The target is the small subunit of NADH-dependent nitrite reductase from Microbulbifer.

Target sequence: MYQASAKPDPFNSIAITRPQWLPICRRSDLVSNSGVCALWGDTSSEKAGNTFRSEKKKGIALFFLPGQDRQLYAVDNWDPIAQAGVISRGIIAELEGELTIASPLYKHHFRLEDGVCMEDANIQLATYPLAFNGNTVYIGCNK

The site takes in target residues F11 to W21, a mix of strand and loop, along with D69 to Q71, E98, E113 and P129 to A131.

The starting design, a 64-residue minibinder: SMYHTYNLLFIRYDLPDLEPFLATVRNARSIPHAIRMLLAELRRQGVADRDVEILDAHREPDPQ

Co-folded model of the target and the binder:
């Protein structure tokens, strides 16, 4: 007899989210086979909409790899090992069949797909979904 | 059998805007299988297949 009640299924096979999509740059801002740093952050709308000062945008490293199956990657620009915002200046390298970015300061390799450090799996950069729409590049964040 | 996790980017034409959705589909054998699983789930939610367009699909690296 099939159970009538749904047991909690903490391992649901499908999770669907609708990111908040924000424009981050134009396609023409991207550099083939290289990183660029884009500043991204929530605009805090306090009173009349001009609230600022300590409002800071974070650096997002964007990598554009034309000719690949996946062409766009976004990770935090902050290198937590080097304690510096330098990831966008790193060297793209293939290691063990994985696309990585080598930090310019300490030569750690972070996988572009998921941000995991190849040398220390306890360290991971945040990654973000990207999408083209026309000539605009959008970054998604969960809300 | 070899099951993996796939990330799918898709839009719904039955909504007033065309902002993409993300689906994480676990326990799929391939991209076509993950798409079928996503479409089946969307059908259960009342979304017709013709209203869905898959924009992108990637396999996540397997956990170690």
């Amino acid at each position: 007899m099939y159970q009538a009640s749904a047991k909690p299924d903490p391992f649901n096979s499908i999770a669907i989210t609708r990111p908040q999509w924000l424009p981050i740059c134009r396609r023409s801002d991207l550099v083939s086979n290289s990183g660029v740093c884009a500043l991204w952050g929530d605009t805090s709308s306090e009173k009349a909409g001009n609230t600022f000062r300590s409002e800071k945008k974070k650096g997002i490293a964007l990598f554009f790899l034309p000719g690949q199956d996946r062409q766009l990657y976004a990770v935090d620009n902050w290198d937590p090992i080097a304690q510096a915002g330098v990831i966008s200046r790193g060297i793209i390298a293939e290691l063990e069949g994985e696309l990585t970015i080598a930090s310019p300061l300490y030569k750690h390799h972070f996988r572009l797909e998921d941000g995991v450090c190849m040398e220390d799996a306890n360290i991971q950069l945040a990654t973000y979904p990207l999408a083209f729409n026309g000539n605009t590049v959008y970054i998604g964040c969960n809300k | 059998s070899m099951y993996h996790t796939y990330n799918l980017l898709f839009i719904r034409y039955d909504l007033p805007d065309l902002e993409p959705f993300l689906a994480t589909v676990r326990n799929a054998r391939s991209i076509p299988h993950a798409i079928r699983m996503l479409l089946a789930e969307l059908r259960r939610q009342g979304v017709a297949d013709r209203d869905v367009e898959i924009l992108d699909a990637h396999r996540e690296p397997d956990p170690q």

Structures and binding effects here are model predictions, so experiments might show something different. Each round mutates the binder and compares it with the baseline, the best design so far. We begin from a design that cannot be placed on the target with confidence.

## Round 1: Two hydroxyls

Q: What does F10Y/F21Y do in the binder's first and second strands?

A: It comes out behind in the prediction. Each ring gains a polar hydroxyl, but neither design has a reliable pose, so contacts cannot say why.

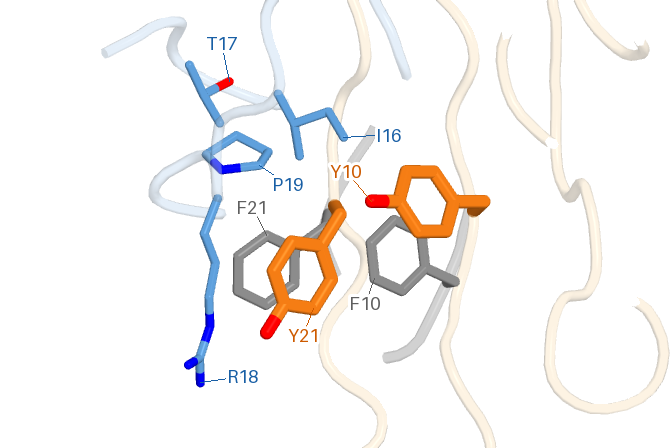
F10Y/F21Y near target I16, T17, R18 and P19, with old side chains gray, new ones orange and target residues blue. Throughout, dashed lines are the polar contacts of just the one model drawn; the discussion ignores those that don't recur across predictions.

## Round 2: A shift in charge

Q: How does D17T/H58R fare, removing a loop acid and putting arginine in the third strand?

A: Predicted affinity is lower. The binder becomes more positive, and its placement stays uncertain.

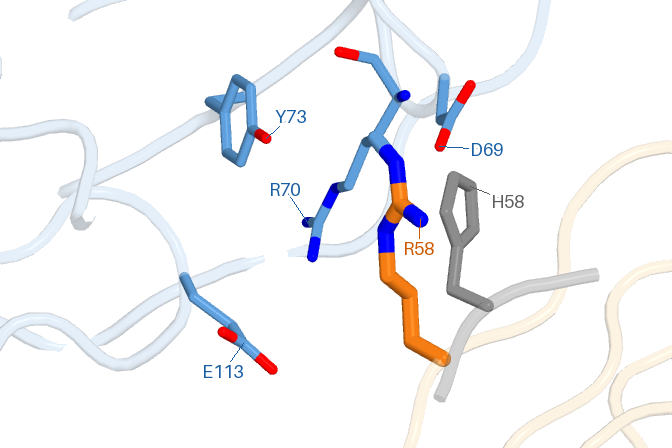
H58R with target D69, R70, Y73 and E113.

## Round 3: A ring at 23

Q: What about A23F, in the second strand?

A: It is predicted to bind worse. A methyl becomes a bulky aromatic group, though without a settled pose, crowding is only a guess.

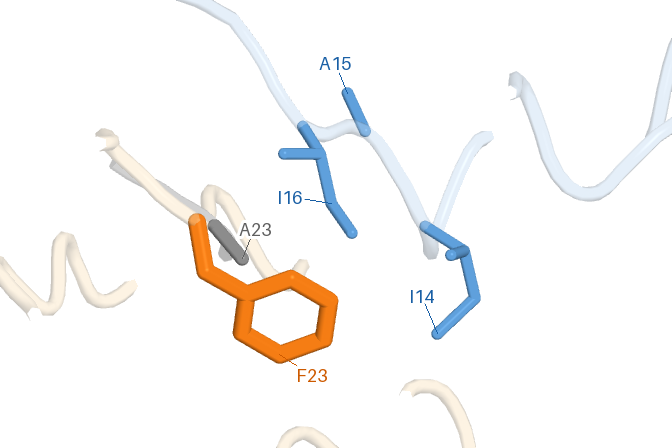
A23F beside target I14, A15 and I16.

## Round 4: The loop proline

Q: What follows from the loop mutation P20A?

A: The variant falls behind in the prediction. Proline restricts the backbone, so losing it may loosen the loop, but there are no dependable contacts to check.

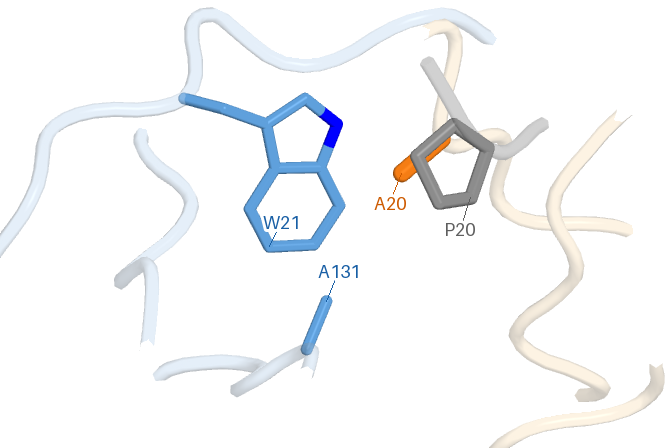
P20A near target W21 and A131.

## Round 5: Neighbouring positions

Q: And P20V/F21Y, where that loop meets the second strand?

A: Predicted affinity drops, with the pose still unresolved. Both proline replacements and both designs carrying F21Y have now lost, but this pair does not separate the two effects.

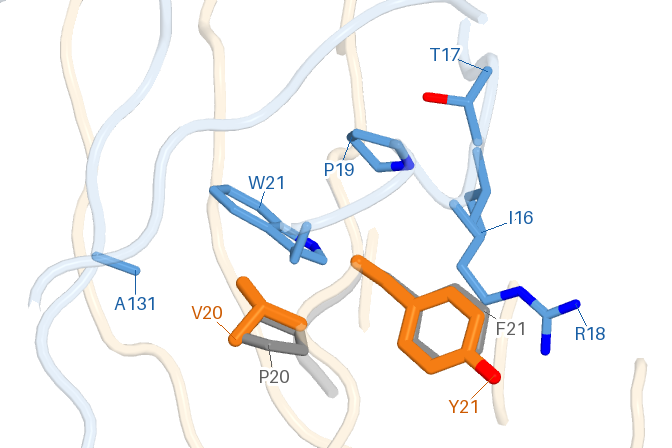
P20V/F21Y with target I16 to P19, W21 and A131.

## Round 6: The helix

Q: Does M37R, in the binder's helix, change the picture?

A: Predicted affinity is about the same. Trading a nonpolar side chain for a positive one brings no clear docking, and the baseline stands.

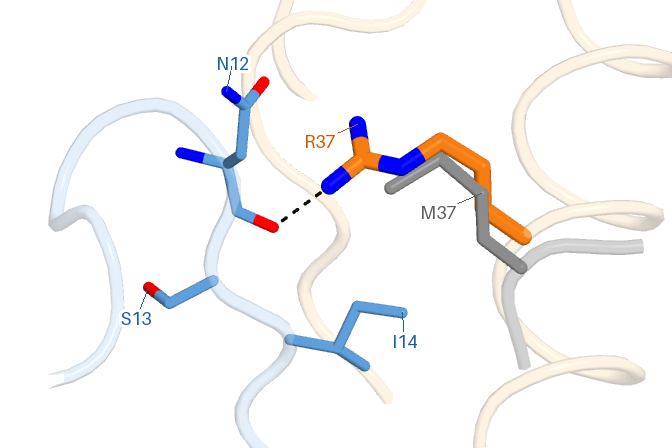
M37R beside target N12, S13 and I14.

## Round 7: Charges in two loops

Q: What happens with E19K/P61E?

A: It comes out about level in the prediction. A pose does emerge: binder K19 rests against target W21 and makes a backbone hydrogen bond to target R18, while binder E61 makes one to target E113. Plausible contacts alone do not ensure a gain, and neither mutation is kept.

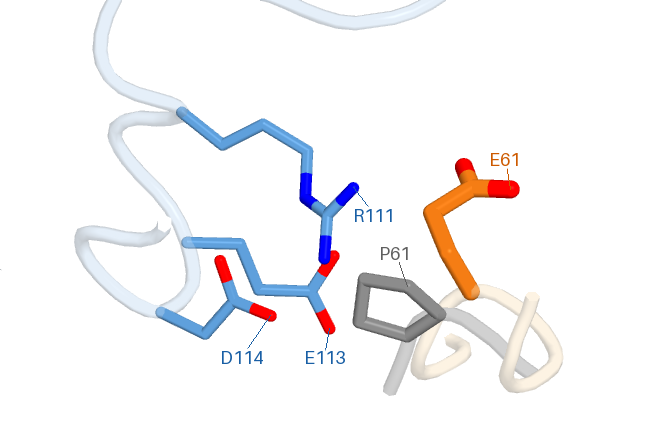
P61E near target R111, E113 and D114.

## Round 8: Exchanging polarity

Q: How does L9R/D17V do, adding a charge to the first strand and taking one from a loop?

A: It is predicted to bind worse. With no trustworthy placement before or after, neither mutation can be singled out.

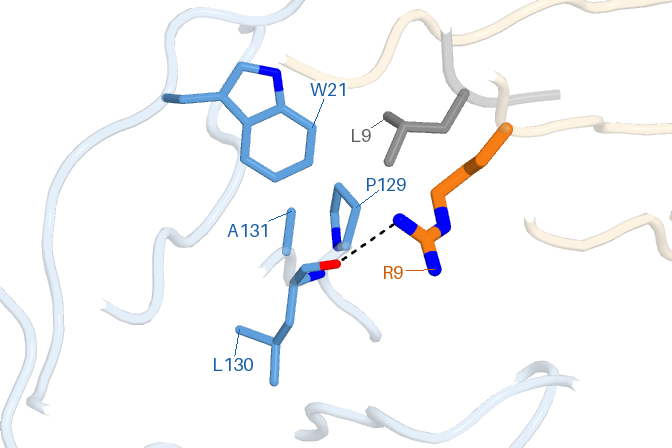
L9R with target W21, P129, L130 and A131.

## Round 9: Loop flexibility

Q: What comes of P16K/E19G, two mutations that allow a loop more freedom?

A: Predicted binding is essentially unchanged. The variant can be placed, but binder K16 finds no lasting partner and binder G19 only grazes target W21. The starting design remains the baseline.

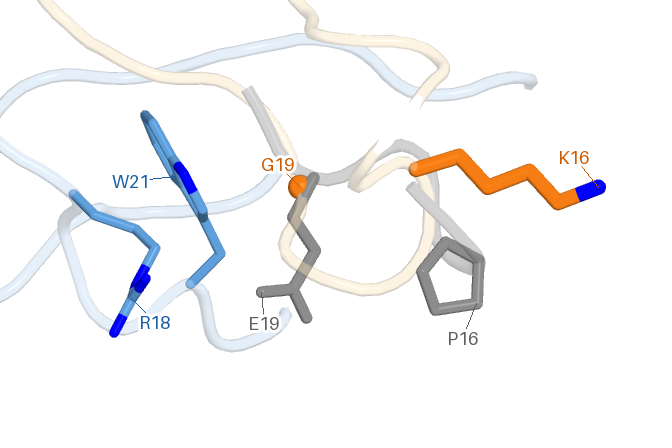
P16K/E19G near target R18 and W21.

## Round 10: Toward the C-terminus

Q: What does D56E/E60R do in the third strand and the loop beyond it?

A: It comes out ahead in the prediction and becomes the baseline. The binder now has a defined pose, yet its E56 only brushes target D69, R70 and Q71, and its R60 hardly reaches target E113. A longer acid near target R70 and a positive charge near target E113 might suit the local charges, but such light contacts leave the cause open.

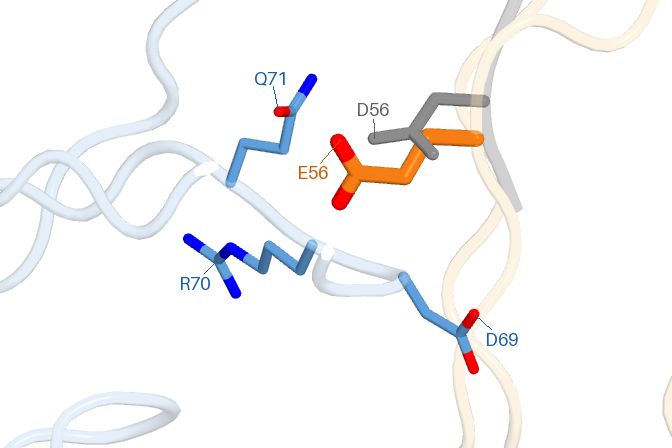
D56E beside target D69, R70 and Q71.

## Round 11: A charge at 23

Q: How does the second strand take A23K?

A: Predicted affinity is far lower. Binder A23 lies in light contact with target A15 and I16, and with lysine the reliable pose disappears. Since phenylalanine also loses here, the likely lesson is that this position has room only for a small side chain.

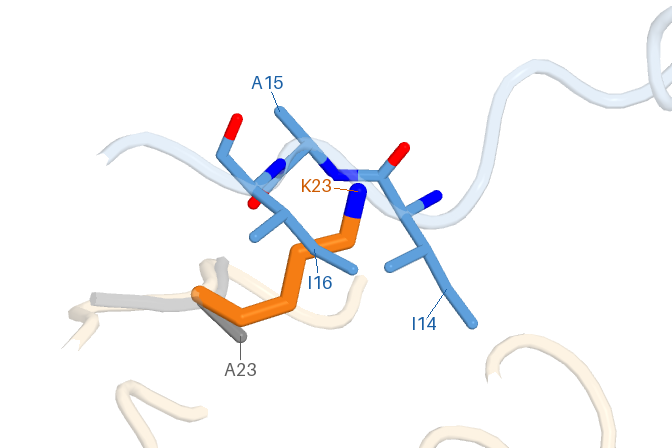
A23K laid onto the earlier design's pose, with target I14, A15 and I16.

## Round 12: Serine in the loop

Q: What is the effect of E19S alone?

A: It is predicted to bind better, and is carried forward. Binder E19 leans on target W21, whereas S19 makes a backbone hydrogen bond to target R18. Binder D17 also gains a backbone hydrogen bond to that arginine while losing its salt bridge to it, and binder R26 loses a hydrogen bond to the backbone of target N12. The small polar residue may let the loop settle around target R18, outweighing those losses.

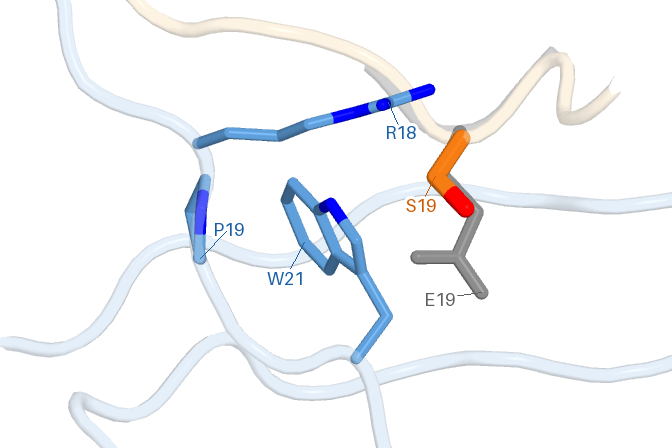
E19S with target R18, P19 and W21.

## Round 13: Lysine and glycine

Q: Where does L18K/N27G, in the loop and second strand, leave us?

A: Predicted affinity is higher, and both mutations join the baseline. Binder residue 18 only skims target R18 before and after, while the faint contact of residue 27 moves from target S13 to F11 and N12. Binder D17 regains its salt bridge with target R18, and binder R26 stops pressing on target S13. The benefit may therefore be indirect, and neither mutation can claim it alone.

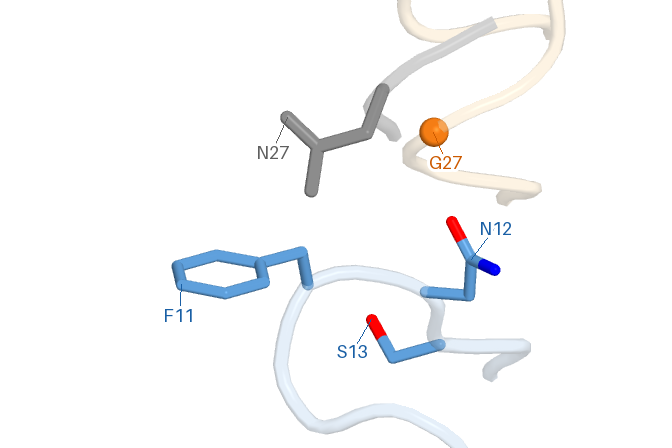
N27G near target F11, N12 and S13.

## Round 14: Revisiting two residues

Q: What if S19E/G27N restores two starting residues?

A: The design comes out behind in the prediction. Binder residue 19 gives up backbone and side-chain hydrogen bonds to target R18 and returns to target W21, while binder D17 loses its packing and backbone bond with that arginine. Binder R26 again lies against target S13, which binder N27 just reaches. The result agrees with round 12, suggesting that the loop's hydrogen bonds are worth more than the recovered packing.

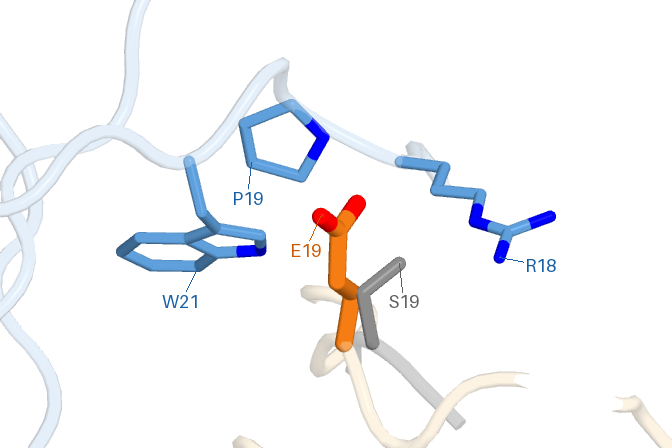
S19E beside target R18, P19 and W21.

## Round 15: Two conservative swaps

Q: How does L9M/R26K play out in the first and second strands?

A: It is predicted to bind better and becomes the baseline. Binder L9 packs against target W21, whereas M9 reaches target A131 as well, and binder L22 now also meets the tryptophan. Binder residue 26 keeps its main-chain hydrogen bond with target S13. Flexible, unbranched methionine plausibly fits this nonpolar patch better, although it is not tested alone.

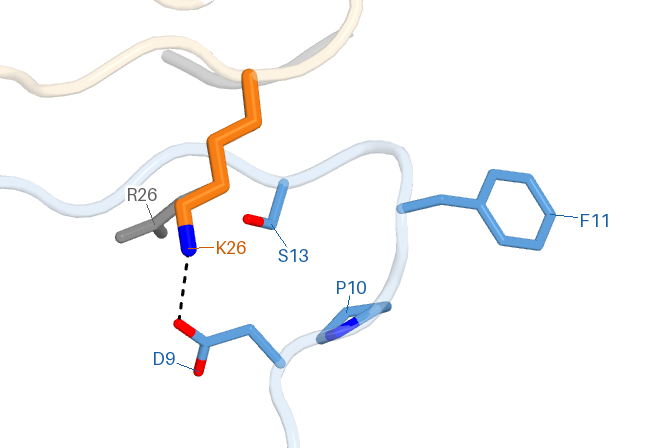
R26K with target D9, P10, F11 and S13.

## Round 16: Branched side chains

Q: What do we get from S19I/K26T?

A: Lower predicted affinity. Binder I19 lies against target R18 and W21 but lacks serine's hydrogen bonds, and binder D17 again loses its backbone bond and packing with the arginine. Binder T26 preserves the main-chain bond to target S13, and binder M37 gains contact with target N12. The disturbed loop seems the likelier cause, though the mutations come together.

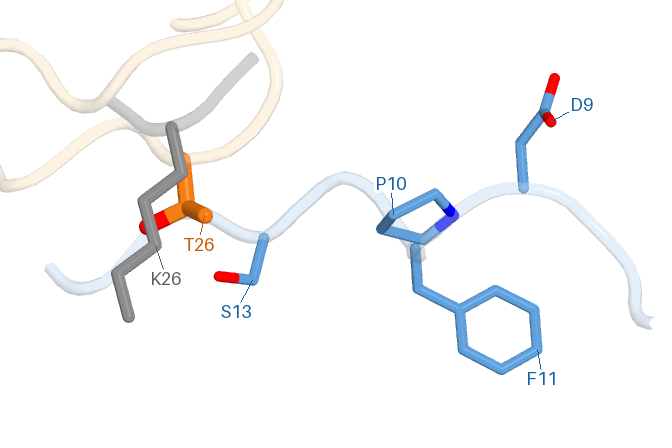
K26T near target D9, P10, F11 and S13.

## Round 17: An amide at 26

Q: And K26N by itself?

A: The prediction is roughly a tie, so lysine stays. The main-chain bond with target S13 persists, and a new contact between binder M37 and target N12 brings no evident benefit. Position 26 appears to work mainly through its backbone, which would explain the tolerance.

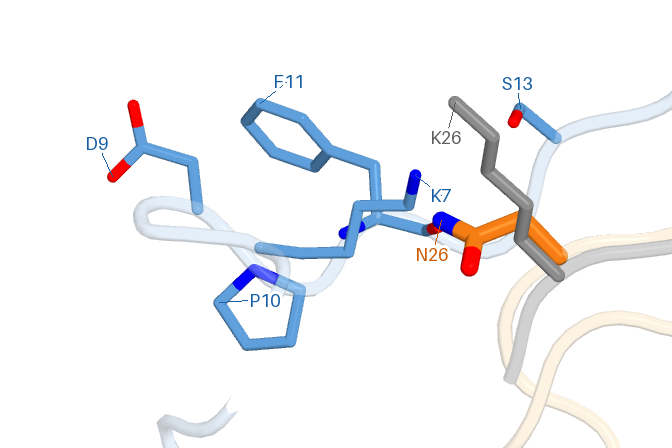
K26N with target K7, D9, P10, F11 and S13.

## Round 18: Tryptophan at 9

Q: What does M9W do in the first strand?

A: It is predicted to bind far worse. Binder M9 nestles against target W21 and A131, but the variant can no longer be docked with confidence. The large, rigid indole probably cannot fit where a flexible chain does.

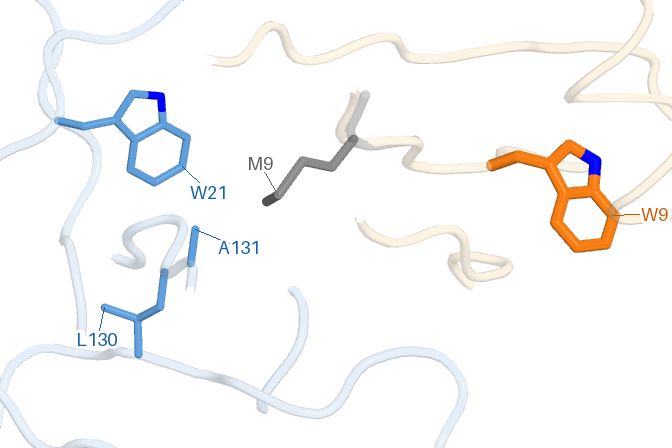
M9W laid onto the earlier design's pose, with target W21, L130 and A131.

## Round 19: Aromatics in two strands

Q: How does F10Y/L22F compare with the baseline?

A: It comes out far behind in the prediction. Binder F10 packs against target I16, which Y10 scarcely meets. Binder F22 keeps leucine's main-chain bond with target T17 and its contact with target P19, but loses target W21 and P129. A hydroxyl may be unwelcome beside isoleucine, and a flat ring may fit less well than branched leucine, so either or both could be responsible.

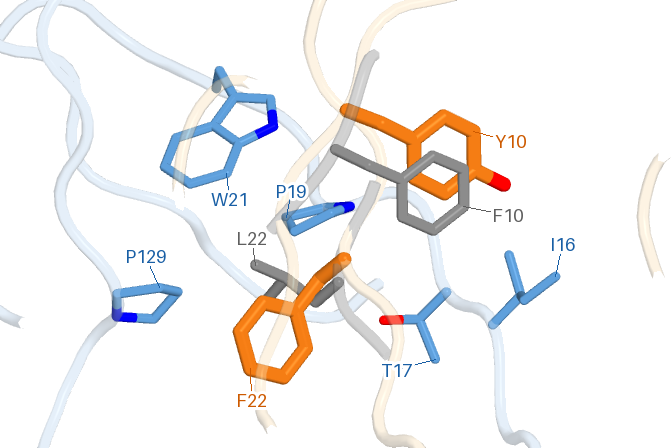
F10Y/L22F with target I16, T17, P19, W21 and P129.

## What the target wants

The best design is the baseline from round 15, carrying L9M/L18K/E19S/R26K/N27G/D56E/E60R. It is predicted to bind far better than the start, with a confidently modelled interface.

Final sequence: SMYHTYNLMFIRYDLPDKSPFLATVKGARSIPHAIRMLLAELRRQGVADRDVEILEAHRRPDPQ

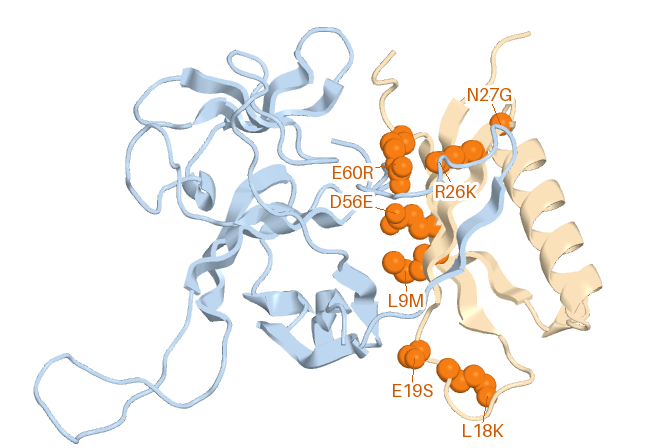
The whole final complex, with the target pale blue, the binder pale orange and side chains that differ from the start as orange spheres.

The predictions favor a binder that pairs a strand with the target's own. Binder L22, T24 and K26 form main-chain hydrogen bonds with target T17, A15 and S13, respectively. Side chains pack around this pairing: binder F10, F21 and L38 cover target I16, and binder V25 and E41 meet target I14. Binder M9, P20 and L22 gather on target W21, where the favored combination is a flexible nonpolar chain at 9, proline at 20 and leucine at 22.

Target R18 is held by the binder's loop, with an acid at 17 for the salt bridge and a small hydrogen-bonding serine at 19. Farther along, binder N7 and H58 hydrogen-bond to target E113, binder E56 and H58 rest on target R70, and binder P61 lies against target E98 and E113.

In the binder, the predictions argue most directly against large side chains at 23, tryptophan at 9, alanine at 20 and glutamate at 19. Tyrosine at 10 or 21, phenylalanine at 22, arginine at 9 and isoleucine at 19 also look unfavorable, though that evidence comes only from paired mutations.